# Nanobody variants against a nuclear transport factor 2 family protein

The target was a nuclear transport factor 2 family protein from Pseudomonadota.

Target sequence: MNNDLRAIEAVTWTYLNGLYEGDVAKLAHAFHPTSALTTAQEDGTIKIVPRDEWLKAVRERPSPKAAGMTRGDHILTIDMVGPTLALVKVKCQMPPRYFTDLLSFLKVESKWQIVQKVFMTEMGT

Starting nanobody, numbered sequentially along the chain: QLQLVESGGGLVQAGGSMRLSCAASRNEKLDLMGWHRQAPGKQRELVAKIFGRVKLYADSVKGRFTISRDNTKNTVYLQMNSLKVEDTAVYYCAAEADLGFNFYWGQGTQVTVSS

Computed backbone of the complex, before any changes:
Amino acid sequence: MNNDLRAIEAVTWTYLNGLYEGDVAKLAHAFHPTSALTTAQEDGTIKIVPRDEWLKAVRERPSPKAAGMTRGDHILTIDMVGPTLALVKVKCQMPPRYFTDLLSFLKVESKWQIVQKVFMTEMGT
Amino acid sequence: QLQLVESGGGLVQAGGSMRLSCAASRNEKLDLMGWHRQAPGKQRELVAKIFGRVKLYADSVKGRFTISRDNTKNTVYLQMNSLKVEDTAVYYCAAEADLGFNFYWGQGTQVTVSS
């Protein structure tokens, strides 16, 4: 249990650091190959971006670090459900975009990975 | 392929003004537009971003530069006043679409500020 919590937290920071740095290898490590990013759009439709499409976009853009964006990462909750399932809520940002992520984790073959990200975006200053 | 085309760069004396423009090559919904710059031997840095009424500026240009956007034409402008020699750089237009999943760069325009 304590090792699982530490592992989940480590994968979460691998994701947050990878996002800031634009580090596709870190993001691919944190996210299971079958994972996707899901969010609602302003017109009420759902957008689903498979992991590898997202990784391509990350590779082709300047990283938040390279663009001089201010970090604001916080792990708000880690909610474990038995030995193999967890939900992690985080806040992060790429100003003027501010994100709340719900990261669904599974433990498969002794490895914790993100299998789904559902998120919302708020615009700010 | 969407292209961003910058214009308005060139040579200007210190203390002078210059206006940069950037237009998208086709009419695509762009969520956010902005400007970055890269001086010789330095990393590319954010200058300004605009989304709706929200404008963000690098500290080094606040009070001197103004970003604006014509949303109907997918065109962004950078009004640069009180120019300094250290503002010399290649200025790149940037745009984001699809909730930030698509990102586009322009080819860049040289701004040279002489003393």

All structures and binding outcomes here were computed, with no experiment behind them.

## Step 1: D98K

D98, in the binder's CDR3, lay against target K47 and formed a salt bridge with it. For the D98K variant, predicted binding deteriorated. No reliable bound arrangement emerged, but the likely cause was that an attractive charge pair had become two lysines facing each other.

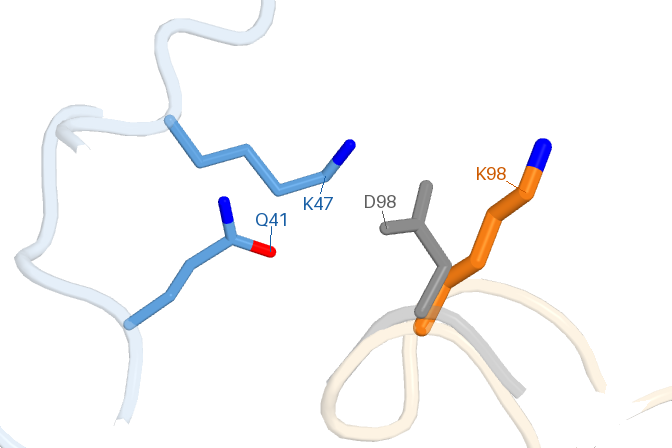
D98K near target Q41 and K47, with the old side chain in gray, the new one in orange and target residues in blue. Dashes in these pictures mark polar contacts in a single prediction; some don't hold up in repeat predictions, and the text doesn't count them.

## Step 2: F51S + F103K

Binder F51 in CDR2 rested on target M123, and F103 in CDR3 on target R61 and P62. Together, the mutations weakened predicted binding. The variant could not be placed with confidence. Losing aromatic surface or bringing a lysine near R61 could each have hurt.

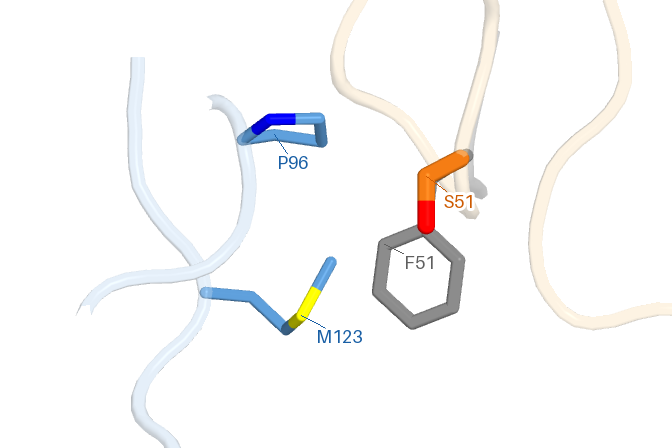
F51S near target P96 and M123, with the variant overlaid on the baseline pose.

## Step 3: D98I

Isoleucine replaced the binder aspartate that paired with target K47. With D98I in place, the binder was expected to bind worse. Its position was uncertain, but since isoleucine is uncharged, losing the aspartate appeared costly even without added repulsion.

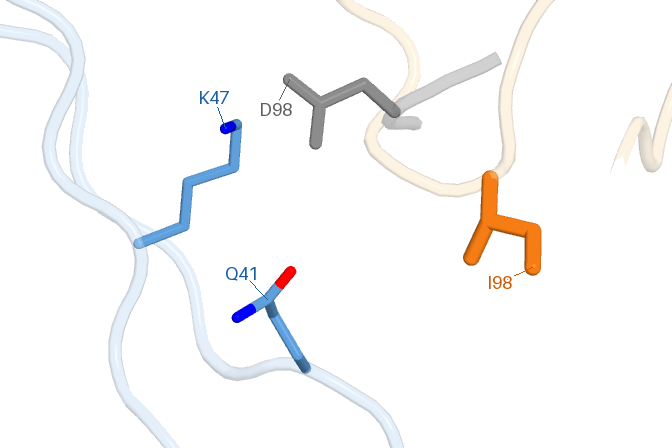
D98I beside target Q41 and K47, superimposed on the baseline pose.

## Step 4: L56M

Binder L56 in CDR2 touched target loop residues P95, P96 and T125. Predicted affinity showed little departure from the baseline, and the mutation was not kept. Methionine still met both prolines but not T125, and binder H36 lost contact with target A67. One flexible hydrophobic side chain apparently served about as well as the other.

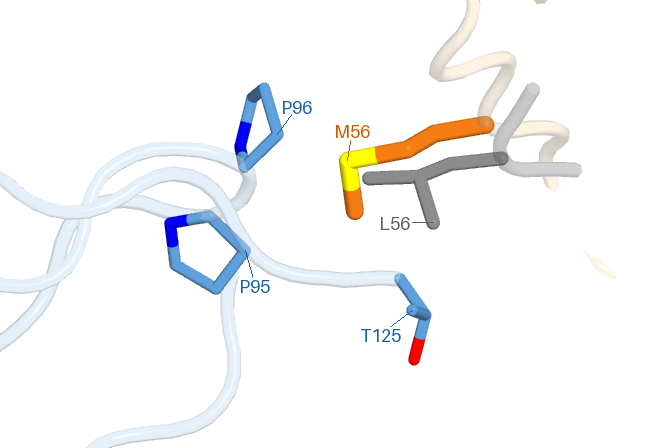
L56M with target P95, P96 and T125.

## Step 5: F101E + F103H

Binder F101 in CDR3 sat among target strand residues L37, K47, V49 and F119 and helix residue W54, while F103 covered target R61 and P62. For this variant, modelled binding deteriorated. There was no dependable structure. Burying glutamate in a largely greasy site was a plausible penalty, though F103H may have contributed.

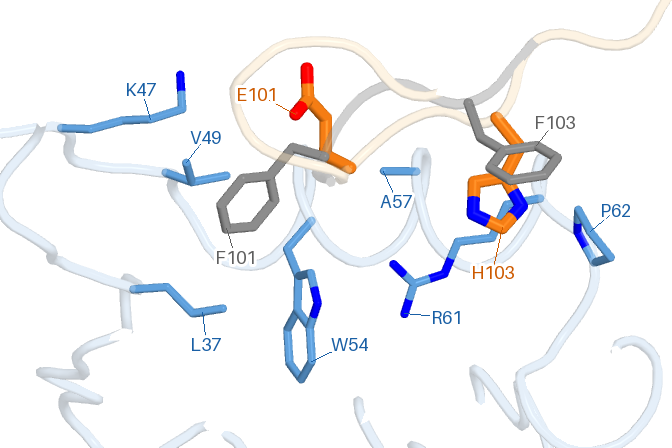
F101E + F103H overlaid on the baseline pose, near target L37, V49, W54, R61 and P62.

## Step 6: E96D + G100S + F101Y

In the binder's CDR3, E96 formed a salt bridge with target R97, the G100 backbone hydrogen-bonded to target R61, and F101 occupied the hydrophobic site. The combination weakened predicted binding. The new contacts were unresolved. A shorter acid, a less flexible backbone and an added hydroxyl all look mild, but any could have disturbed a closely fitted loop.

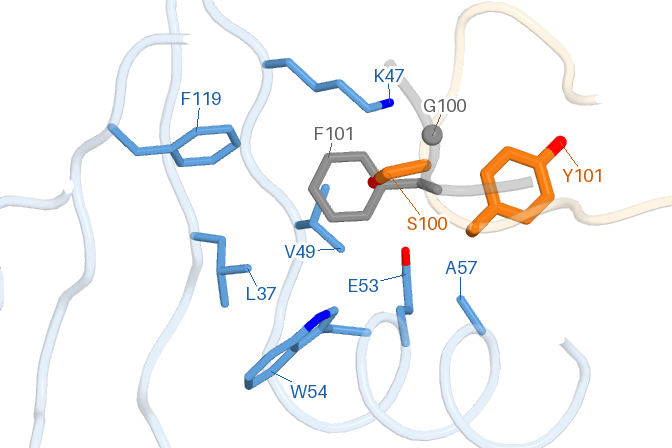
F101Y and G100S laid onto the baseline pose, near target L37, K47, V49, W54 and F119.

## Step 7: E96Q + D98R

Binder E96 and D98 paired with target R97 and K47, respectively. With both replaced, the binder was predicted to bind about the same, so the baseline stayed. Q96 only grazed R97, and R98 made a backbone hydrogen bond with K47. The nanobody sat in a different pose, which may have offset the missing salt bridges.

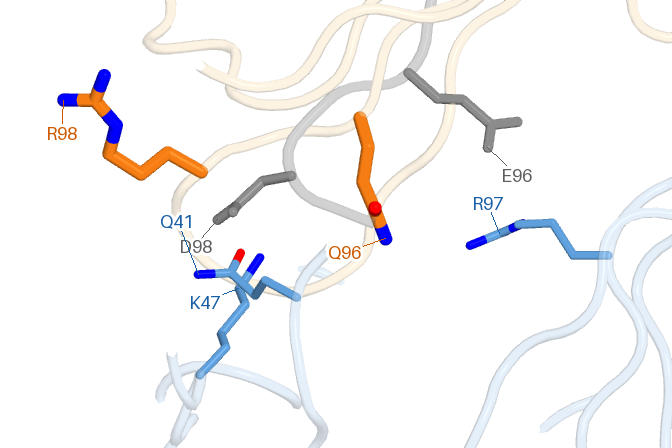
E96Q + D98R with target Q41, K47 and R97.

## Step 8: V54T + L56I + F101S

Binder V54 in CDR2 brushed target P96, G124 and T125, L56 leaned on target P95, P96 and T125, and F101 filled the hydrophobic site. Predicted affinity declined from the baseline. No trustworthy pose was found. Removing the F101 ring was the likeliest cause, although the mutations were not separated.

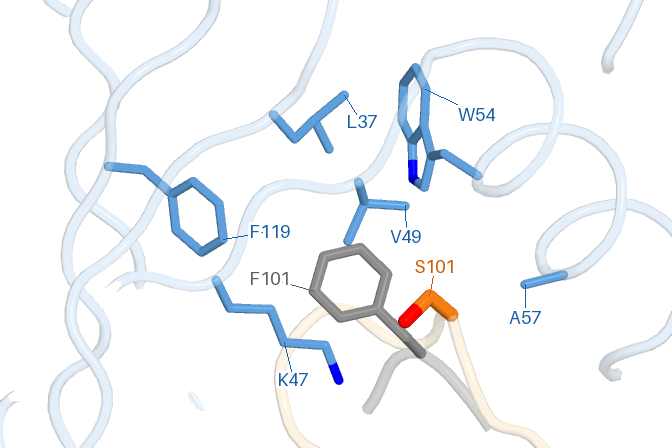
F101S among target L37, K47, V49, W54 and F119.

## Step 9: F51H

Histidine replaced the binder phenylalanine lying against target M123. For the F51H variant, predicted binding improved, and it became the baseline. H51 kept the M123 contact, while binder H36 lost target A67 and L56 lost target P96 and T125. These contacts did not explain the gain, though a smaller, more polar ring may have suited the spot.

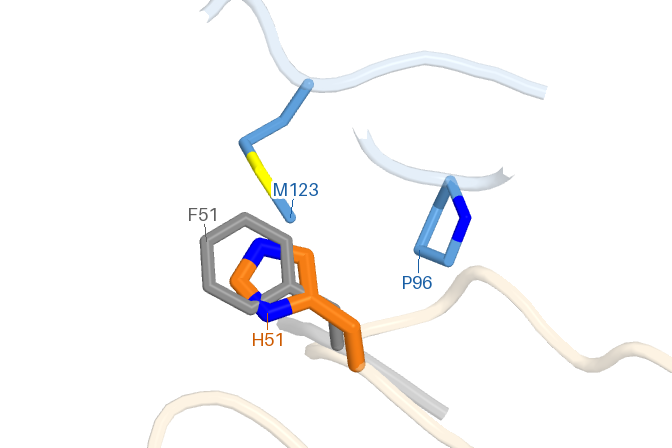
F51H beside target P96 and M123.

## Step 10: D98W + L99Y

Binder D98 paired with target K47, and its neighbor L99 made only glancing contact with target T39, Q41, K47 and R97. The two mutations greatly weakened predicted binding. The complex could not be modelled reliably. Losing the salt bridge probably hurt, and two large rings may have crowded the target's strands.

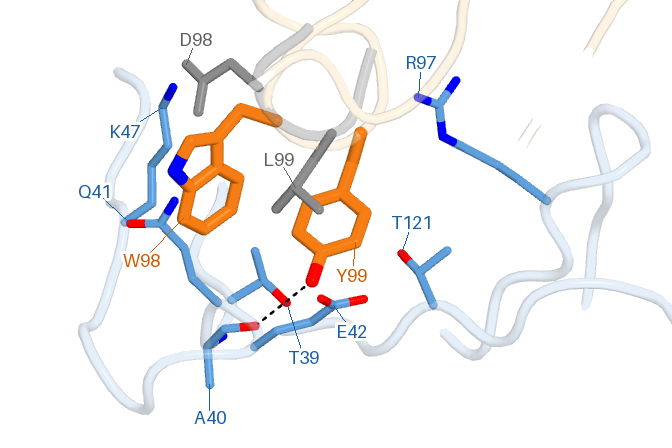
D98W + L99Y near target T39, Q41, K47 and R97.

## Step 11: D31E + V54Y + Y57F

In this baseline, binder D31 in CDR1 formed a salt bridge with target R97, V54 touched target T125, and Y57 in CDR2 had no lasting contact. With these mutations in place, the binder was expected to bind better, and all three were carried forward.

E31 kept the salt bridge, Y54 reached target P96 as well as T125, and F57 stayed off the interface. Fuller loop coverage or the longer acid could have helped, but neither was tested alone.

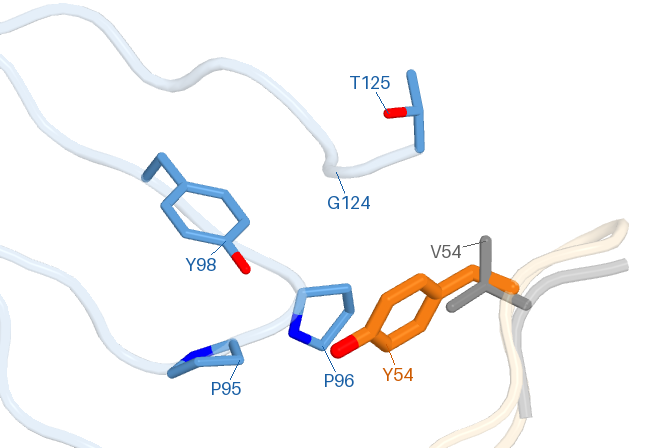
V54Y near target P95, P96, G124 and T125.

## Step 12: E31D + L32S + Y54I

Binder E31 paired with target R97, L32 in CDR1 rested on target P96, and Y54 covered P96 and T125. Predicted affinity stayed close to the baseline, which was retained. D31 and S32 made no steady contacts, whereas I54 met target P96, M123 and G124. Binder H51 also picked up P96 and R97, and L56 regained P96, so gains in CDR2 may have balanced losses in CDR1.

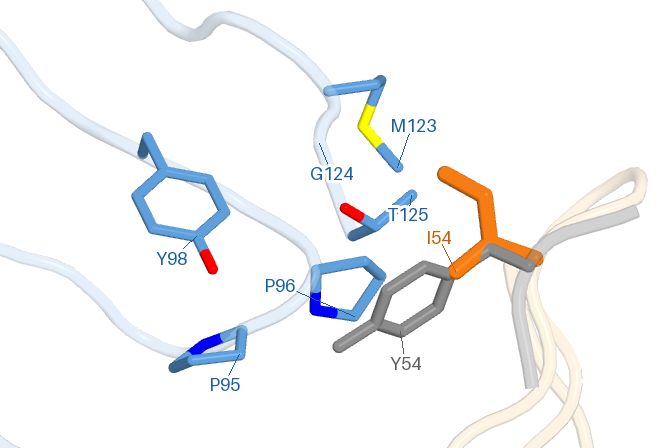
Y54I near target P96, M123, G124 and T125.

## Step 13: Y54I + N102K

Binder Y54 lay on target P96 and T125, while N102 in CDR3 had no persistent partner on the target. For this variant, predicted binding improved, and both mutations entered the baseline. I54 settled against target M123, G124 and T125, and binder L56 regained P96. Isoleucine may have fitted the target's C-terminal stretch better, though an indirect effect of K102, which made no steady contact, remained possible.

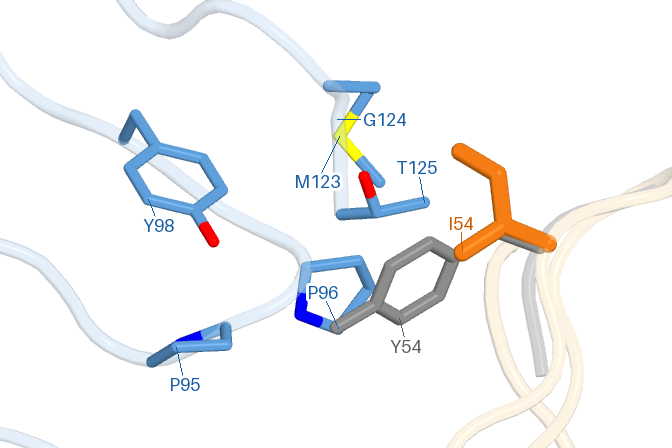
Y54I with target P95, P96, M123, G124 and T125.

## Step 14: E31D + R53G + F103Y

Binder E31 paired with target R97, R53 in CDR2 had no stable contact, and F103 lay over target R61 and P62. These mutations weakened modelled binding. D31 and Y103 kept the same partners, G53 stayed unengaged, and binder L32 gained R97, so the contacts left the decline unexplained. Glycine might have loosened CDR2.

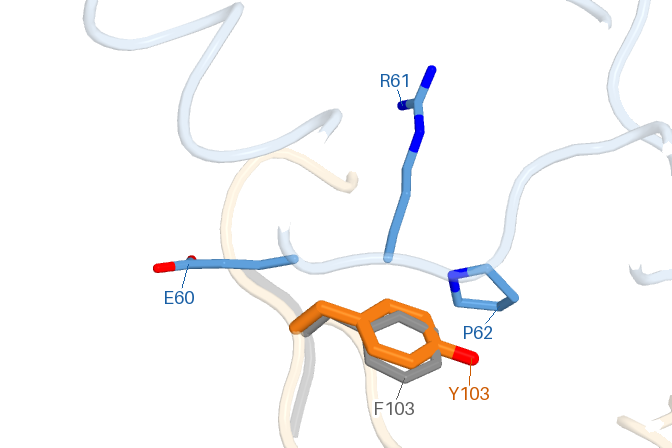
F103Y beside target E60, R61 and P62.

## Step 15: L56G + L99Q + F101D

Binder L56 covered target P95 and P96, L99 skimmed the target's strands, and F101 sat in the hydrophobic site. With all three replaced, the binder was predicted to bind far worse. No convincing pose remained. Each mutation removed nonpolar surface, and aspartate among the target's hydrophobic residues was probably especially unfavorable.

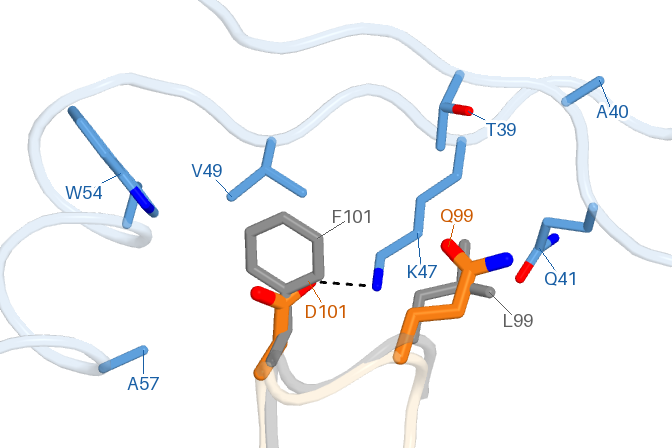
F101D and L99Q near target T39, Q41, K47, V49 and W54.

## Step 16: E96A + F101Y

Binder E96 bridged to target R97, and F101 nestled against target L37, K47, V49, W54 and F119. Predicted affinity fell sharply from the baseline. The bound geometry was uncertain. The lost charge pair, a hydroxyl in a nonpolar site, or both could have been responsible.

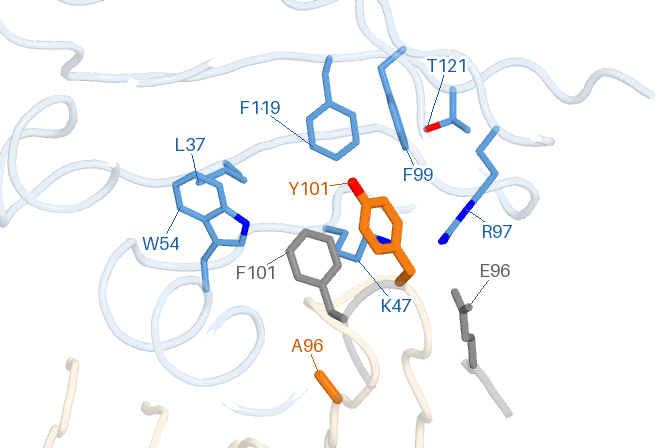
E96A + F101Y near target L37, K47, W54, R97 and F119.

## Step 17: L32N + I54V + D98E

Binder L32 touched target P96, I54 lay along target M123, G124 and T125, and D98 paired with target K47. For this variant, predicted binding deteriorated greatly.

N32 only brushed target P96 and R97, and V54 met P96 instead of the C-terminal stretch. E98 kept the salt bridge, and binder W105 gained a hydrogen bond to the backbone of target E60. Reduced hydrophobic contact seemed a likely cause, though the longer acid could also have strained CDR3.

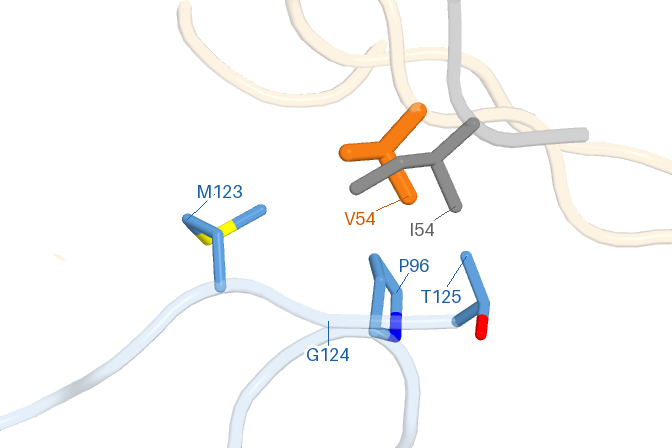
I54V with target P96, M123, G124 and T125.

## Step 18: E96Q

Binder E96, paired with target R97, became a neutral amide of similar size. This single mutation greatly weakened predicted binding. Q96 still hydrogen-bonded to R97, suggesting that the charge itself mattered. The same mutation had been tolerated in step 7, but alongside D98R, on an earlier baseline and in a different pose.

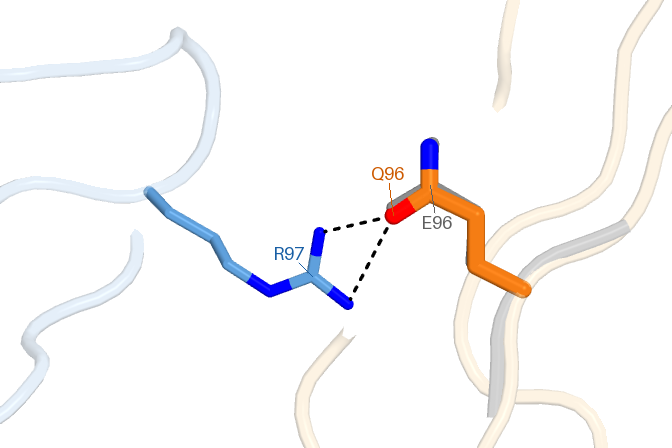
E96Q beside target R97.

## Step 19: L32S + H51Y

Binder L32 rested on target P96, and H51 on target M123. With both mutations in place, the binder was expected to bind worse.

S32 made no steady contact, while Y51 spread over target P96, R97 and M123. Binder I54 traded target G124 for P96, and W105 gained a hydrogen bond to the target E60 backbone. Binder K49, however, lost both its contact with P96 and its hydrogen bond to the target P95 backbone. The larger ring may have displaced useful neighbors, though L32S could have shared the blame.

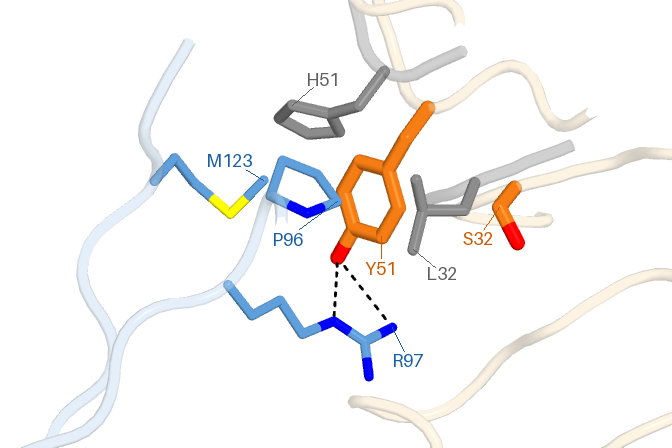
L32S + H51Y near target P96, R97 and M123.

## The best design and what the target wants

The best design came from step 13 and carried D31E + F51H + V54I + Y57F + N102K. Its predicted binding was far better than the starting nanobody's, and its interface was modelled with moderate confidence.

Final sequence: QLQLVESGGGLVQAGGSMRLSCAASRNEKLELMGWHRQAPGKQRELVAKIHGRIKLFADSVKGRFTISRDNTKNTVYLQMNSLKVEDTAVYYCAAEADLGFKFYWGQGTQVTVSS

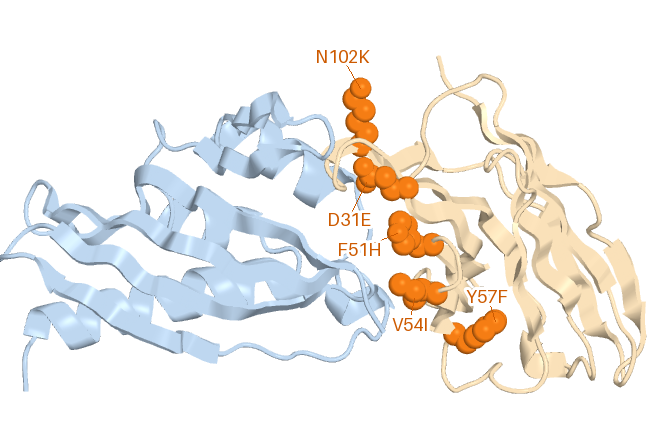
The whole final complex, with the target in pale blue, the binder in pale orange and side chains that differ from the start as orange spheres.

The predictions favored a hydrophobic anchor supported by acids. Binder F101 supplied the anchor against target L37, V49, W54 and F119. Every variant that replaced it fared worse, although all carried other mutations. Single mutations supported binder E96 opposite target R97 and D98 opposite target K47. In the final model, binder E31 also paired with R97, and K29 with target E42.

Around target P95, P96 and the C-terminal stretch, the favored design had aliphatic side chains at binder positions 32, 54 and 56, histidine at 51, and K49 reaching the target backbone. Binder F103 and framework residues H36 and W105 offered rings to target P62.

The predictions argued against neutralizing binder E96 or D98 in this pose, putting polar or charged groups at 101, and trimming several hydrophobic contacts at once. Extra contacts alone were not a reliable sign of better predicted binding.